Q: How does the starting minibinder sit on its target, a DUF721 domain-containing protein from an Acidobacteriota bacterium?

Target: MKSVGSVLSQFLDRIASDEEIALIFLSELWPQIVGKDLASKSRPLALRDKRLLLTVPSEIWAKELTQLREMLVHAVNKHWDLSLIEKIDFEVRT

Starting design: SEEEEEEEEEREEKRKLKVRIVRILIALLNDDPSEKKAKREKYKKELKEAAKHSSVRGFMRRIKRLLEDMGGDAKEILEIFDDALKEL

Folding the sequences together gives this model.
């Protein structure tokens, strides 16, 4: 029962209602959510109405991560233990 | 223009302060009590310094409100945020 992150998980439930706070938490926890490799090629930029916008370094990576969209949505929502996001969009930034 | 660059820098500094506040909050939420006494004092100092900036006090109050909603498990963290906001 007493995992190190139990207070964190309780707090995560509450920030889902505040998109600004949720976005910053997503950004700071991003490597833990999606893994170090994918986090090196993507970064949360905006969250609005359950749509997460990720920056990626190139169109090639945008196409690659599009194929993983369902996995990314699942990883985020599993980490939050609720439906934080429903869709992911990409923006290329170098 | 220099005015536009100065405004952009101010917005970036506000964003960095919010990121720093969240990093501290994550650390407090994950802390092993035996390891965090020295880190707690550092975090208290950093949160008090952040609270001097009016641009992030509202953000900190929103976090405080969420911590109040959690109750007992978050009490010590809530007290840190409350103390930081009261001194200004």
């Amino acid at each position: 029962m007493k995992s190190v992150g139990s207070v964190l998980s309780q707090f995560l439930d509450r920030i889902a209602s505040d998109e600004e706070i949720a976005l910053i938490f997503l950004s700071e926890l991003w490597p833990q959510i999606v893994g170090k490799d994918l986090a090196s090629k993507s970064r949360p930029l905006a969250l609005r109405d359950k749509r997460l916008l990720l920056t990626v370094p190139s169109e090639i990576w945008a196409k690659e991560l599009t194929q993983l969209r369902e996995m990314l949505v699942h990883a985020v929502n599993k980490h939050w233990d609720l439906s934080l996001i429903e869709k992911i969009d990409f923006e290329v930034r170098t | 223009s220099e005015e536009e660059e100065e405004e952009e820098e101010e917005r970036e500094e506000k964003r960095k302060l919010k990121v720093r506040i969240v990093r501290i909050l994550i650390a407090l939420l994950n802390d092993d009590p035996s390891e965090k006494k020295a880190k707690r004092e550092k975090y208290k100092k950093e949160l008090k310094e952040a609270a001097k900036h009016s641009s992030v006090r509202g953000f900190m109050r929103r976090i405080k409100r969420l911590l109040e909603d959690m109750g007992g498990d978050a009490k010590e963290i809530l007290e840190i945020f409350d103390d930081a906001l009261k001194e200004l």

A: Its first and third helices cover a hydrophobic patch around target F11, I21, I24 and F25, bordered by the target's charged R14, D18, E20 and E28. All structures and binding changes here come from computation, not measurement.

Q: The first trial changes the binder's V to T at position 19, L to N at 66 and D to G at 69. V19 grazes target I24 and E28, L66 contacts target F11, R14 and I15, and D69's backbone hydrogen-bonds to R14.

A: Predicted affinity is higher, and this becomes the parent. T19 meets target E28, G69 keeps the backbone bond, and N66 retains leucine's contacts while adding a backbone hydrogen bond with target R14. Polar groups may suit this rim, though no replacement is isolated.

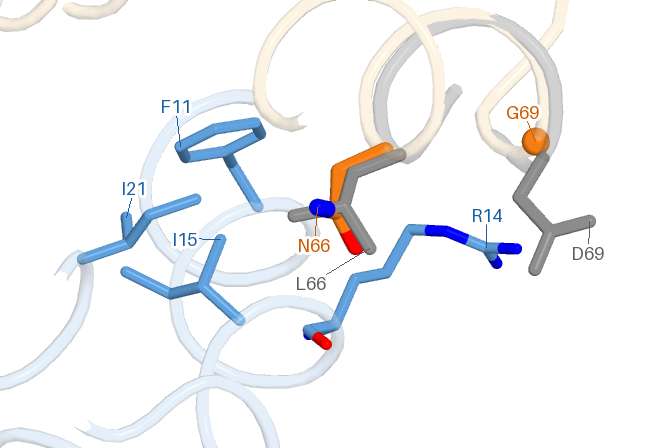
L to N at 66 and D to G at 69 near target F11, R14 and I15, with old side chains gray, new ones orange and target residues blue. Dashes in these pictures mark polar contacts in a single prediction; the description keeps to bonds found in a majority of the models.

Q: Next come K to H at position 18, N to F at 30 and M to H at 70. These respectively salt-bridge target E20, brush L8, and span V7, Q10, F11 and R14.

A: The combination is predicted to bind far worse. H18 hydrogen-bonds to target E20 and F30 reaches V4, but H70 loses target V7 and R14, perhaps lacking methionine's flexible reach.

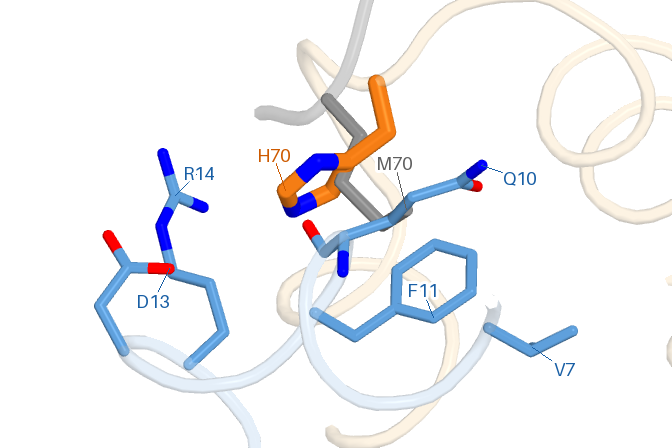
M to H at 70 beside target V7, Q10, F11 and R14.

Q: What about R to N at position 23, N to F at 30 and R to Y at 62? The arginines salt-bridge target E28 and the D18/E20 pair respectively; N30 skims L8.

A: Predicted affinity is much lower. N23 hydrogen-bonds to target E28, F30 touches V4 and L8, and Y62 meets I15 and I21. The added packing apparently cannot offset losing both arginines' bridges and binder L29's contact with target F11.

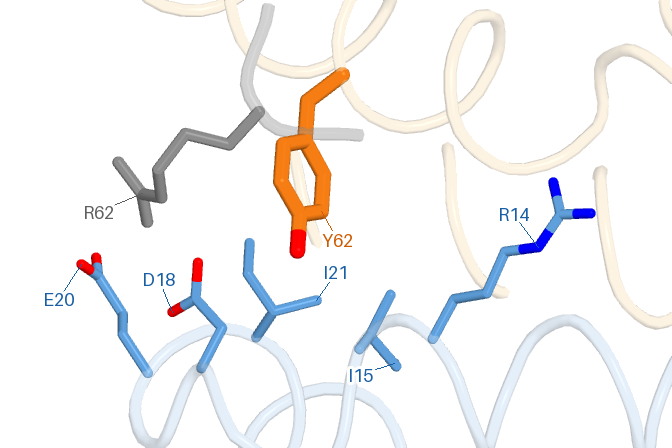
R to Y at 62 among target I15, D18, E20 and I21.

Q: Consider L to A at position 25, I to T at 26 and L to V at 29. Together these cover target V7, L8, F11, F25 and L29.

A: This is computed to be strongly unfavorable. A25 and T26 scarcely reach target F25, and V29 loses target F11. Smaller side chains probably leave the hydrophobic center underfilled.

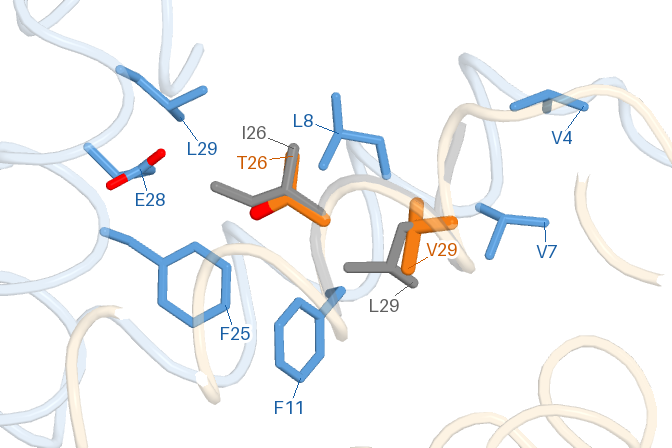
L to V at 29 and I to T at 26 facing target L8, F11 and F25.

Q: And F to Y at position 59, N to Q at 66 and M to K at 70? F59 lies against target E20, I21 and I24; the other two share F11 and R14.

A: They are predicted to weaken binding greatly. Y59 loses target I24, Q66 keeps only R14, without the hydrogen bond, and K70 brings a positive charge near that arginine, probably repelling it.

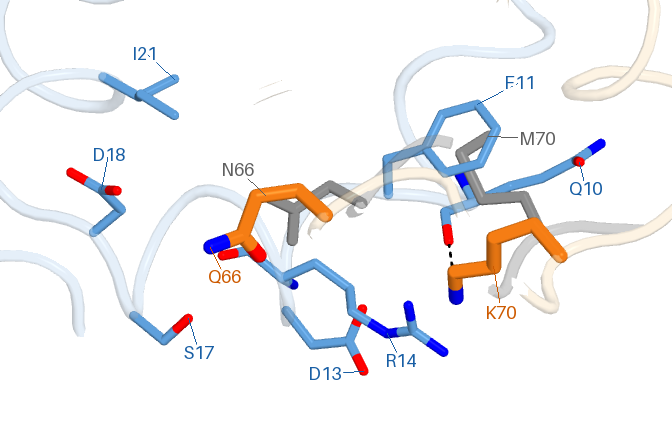
M to K at 70 and N to Q at 66 near target F11 and R14.

Q: Now take K to S at position 18, V to A at 22 and R to Y at 62. K18 and R62 salt-bridge the target's acidic rim; V22 touches target I24, F25 and E28.

A: Predicted affinity is essentially unchanged, so the parent stays. S18 and A22 lose contacts, while Y62 rests on target I15, D18 and I21, possibly compensating. These bridges seem dispensable here, and Y62 alone is unlikely to explain the earlier drop.

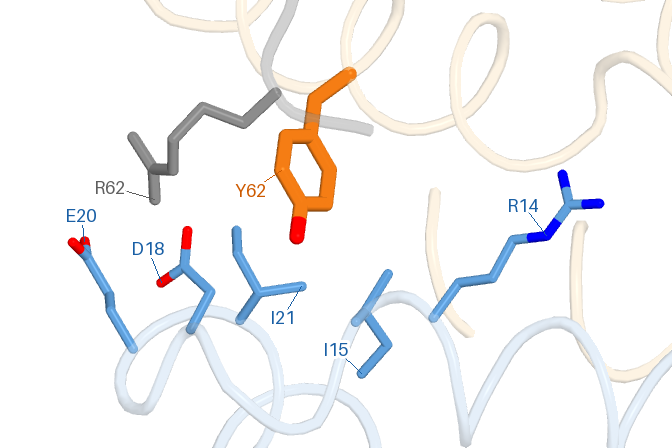
R to Y at 62 beside target I15, D18 and I21.

Q: What follows from R to I at position 62, I to V at 63 and L to M at 67? R62 pairs with target D18 and E20; the others touch F11.

A: Binding is predicted to be far weaker. No reliable bound arrangement emerges, so contacts cannot explain why.

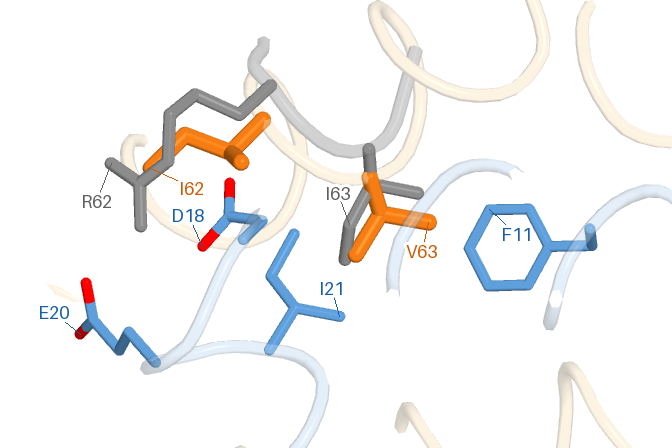
R to I at 62 and I to V at 63 with target F11, D18, E20 and I21.

Q: Then K to M at position 18, L to R at 29 and D to L at 73? K18 bridges target E20, binder L29 covers target V7, L8 and F11, and D73 grazes V7 and Q10.

A: These are predicted to impair binding severely, and the binder's placement is uncertain. Burying arginine in a hydrophobic patch is a plausible cause.

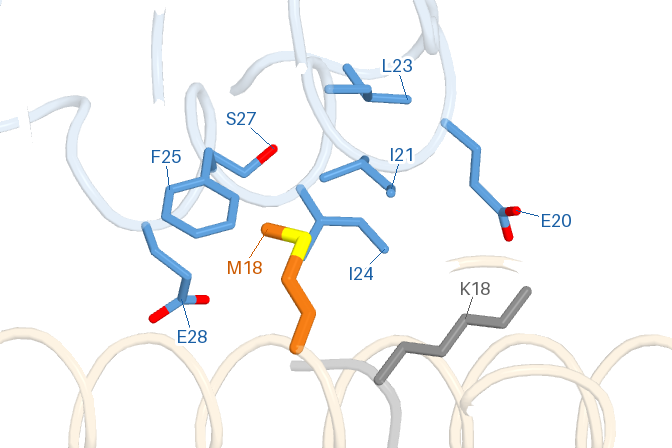
K to M at 18, overlaid on the parent's pose, near target E20 and I24.

Q: Another trial has K to A at position 16, H to N at 53 and E to A at 87. None consistently touches the target.

A: Predicted binding is about the same, and the parent remains. All three stay off the interface, which likely explains it, although binder R15 now reaches target I24 and S27.

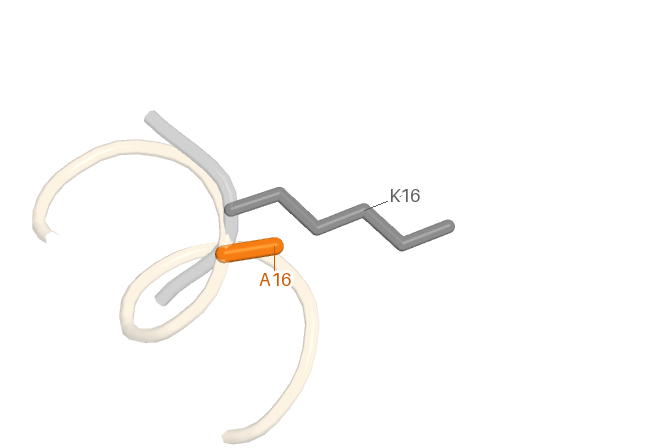
K to A at 16, with no target residue near enough to draw.

Q: How about I to F at position 26, F to Y at 59 and D to P at 73? They respectively touch target F25 and L29; E20, I21 and I24; and, faintly, V7 and Q10.

A: The design is predicted to bind much worse. F26 gains target L8, but Y59 again loses target I24. Proline may also strain the binder's fourth helix.

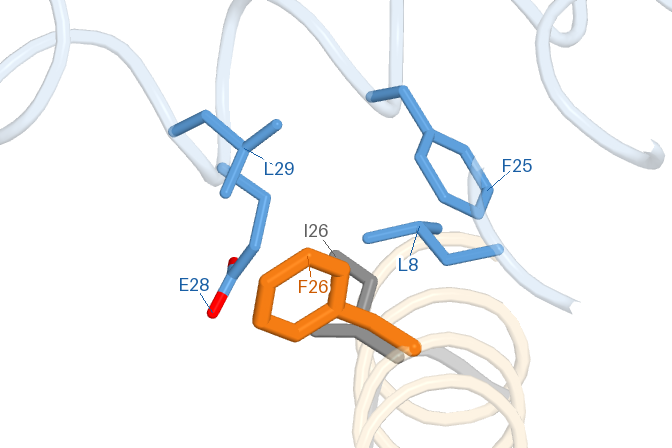
I to F at 26 beside target L8, F25 and L29.

Q: Suppose R to N at position 23, N to I at 30 and R to N at 62. The arginines pair with target E28, D18 and E20, and N30 brushes L8.

A: Predicted affinity falls sharply. I30 contacts target L8, while N23 and N62 hydrogen-bond to target E28 and D18. Neutral amides may be poor substitutes when both charges go together.

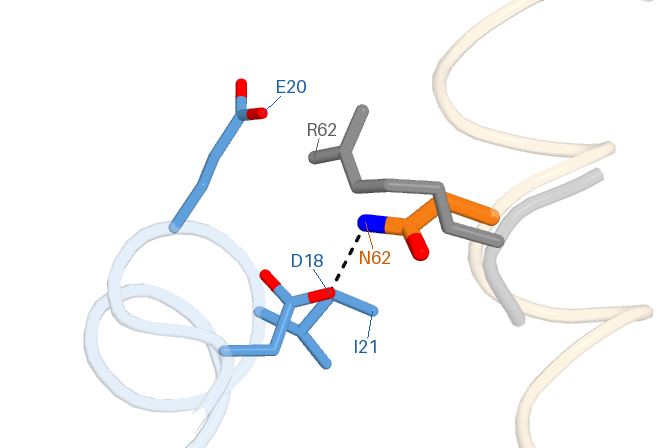
R to N at 62 near target D18, E20 and I21.

Q: What of I to K at position 26, I to Y at 63 and G to A at 69? I26 contacts target F25 and L29, I63 meets F11, and G69's backbone bonds to R14.

A: The set is computed to be highly unfavorable, with no trustworthy pose. A buried lysine or crowding by tyrosine could be responsible.

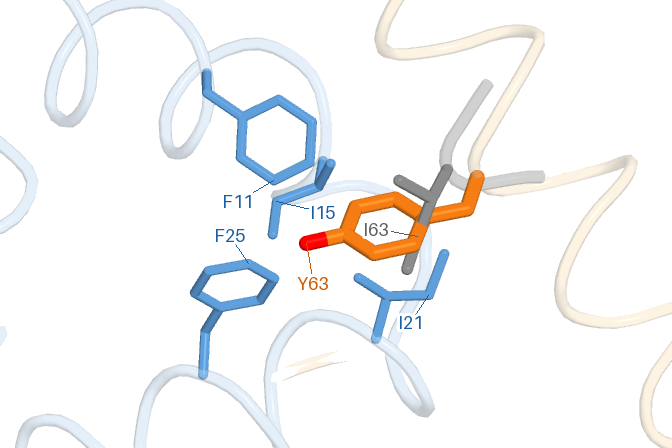
I to Y at 63 among target F11, I15, I21 and F25.

Q: Next are R to L at position 15, D to S at 32 and I to L at 63. Only I63 has a steady contact, with target F11.

A: This is predicted to strengthen binding and becomes the parent. L15 settles on target I24, L63 spans target F11 and I21, and S32 stays clear. Broader hydrophobic coverage is the likely benefit, though the leucines' shares cannot be separated.

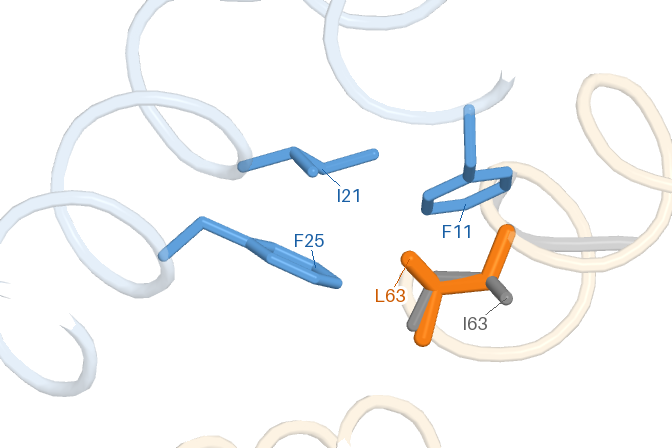
I to L at 63 beside target F11, I21 and F25.

Q: On that parent, what about R to G at position 23, L to F at 67 and D to Q at 73? They respectively bridge target E28, contact F11, and skim V7 and Q10.

A: Predicted affinity is far lower. G23 loses the bridge and may loosen its helix. Q73 grazes target V7, and F67 still touches target F11 but may displace binder L29, which loses that contact.

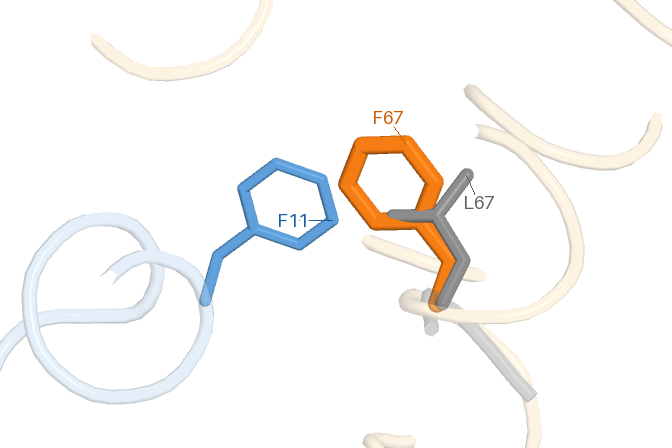
L to F at 67 against target F11.

Q: And N to Q at position 30, D to Q at 73 and E to A at 87? N30 brushes target L8, D73 brushes V7 and Q10, and E87 makes no steady contact.

A: No clear change in binding is predicted, so the parent stands. Q30 contacts target L8 and Q73 hydrogen-bonds to Q10, but such peripheral contacts seem to add little.

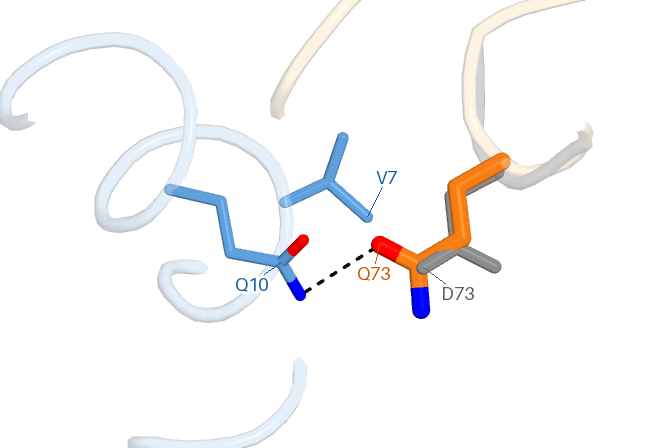
D to Q at 73 near target V7 and Q10.

Q: Consider R to L at position 23, L to F at 29 and L to A at 67. R23 bridges target E28, and both leucines touch target F11, with position 29 also covering V7 and L8.

A: This is predicted to bind worse. All three keep their target neighbors, but L23 cannot form the salt bridge, which may account for the decline.

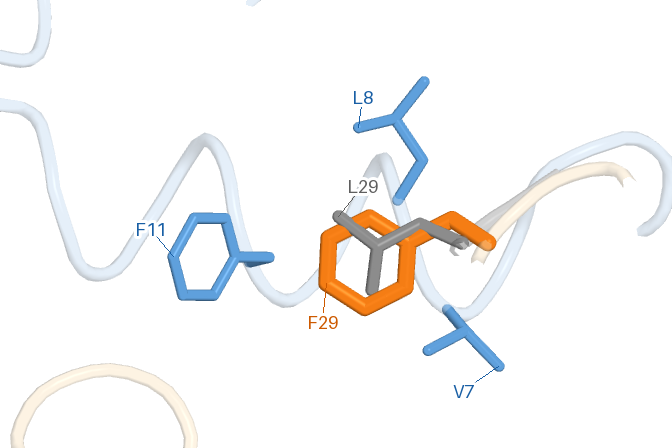
L to F at 29 facing target V7, L8 and F11.

Q: What about R to I at position 23, L to V at 29 and M to A at 70? R23 pairs with target E28; the others cover target V7, L8, Q10, F11 and R14.

A: They are predicted to impair binding heavily. I23 forfeits the bridge, and V29 and A70 both lose target F11, probably uncovering its ring.

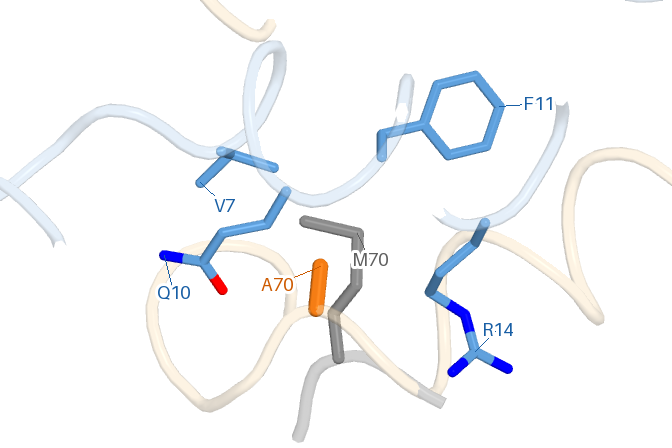
M to A at 70 beside target V7, Q10, F11 and R14.

Q: Which design comes out best?

A: The current parent, predicted to bind better than the start, with a confidently modelled interface. It carries T19, N66 and G69, plus L15, S32 and L63.

Final design: SEEEEEEEEEREEKLKLKTRIVRILIALLNDSPSEKKAKREKYKKELKEAAKHSSVRGFMRRLKRNLEGMGGDAKEILEIFDDALKEL

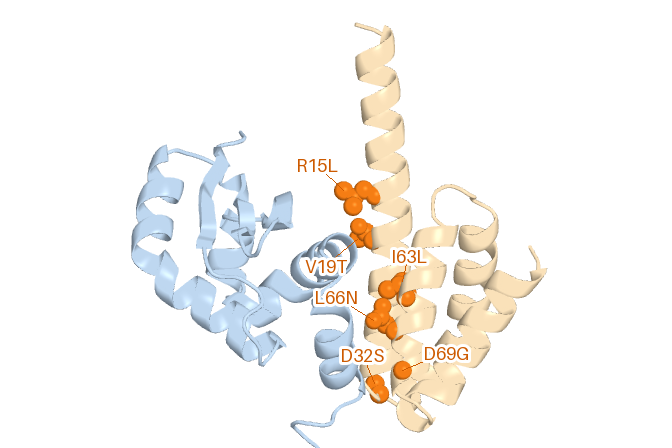
The final complex, with the target pale blue, the binder pale orange and changed side chains as orange spheres.

Q: What does this target want from a binder?

A: The predictions favor well-fitted hydrophobic side chains over target F11, I21, I24 and F25: binder L25, I26, L29, F59, L63, L67 and M70, extended by L15. At the rim, they favor R23 opposite target E28, and N66 and G69 beside target R14. Binder positions 18, 22 and 62 appear more flexible. Since replacements come in groups, individual roles remain inferences, but the predictions argue against shrinking or charging the hydrophobic center, placing positive charge near target R14, and giving up the salt bridge to target E28.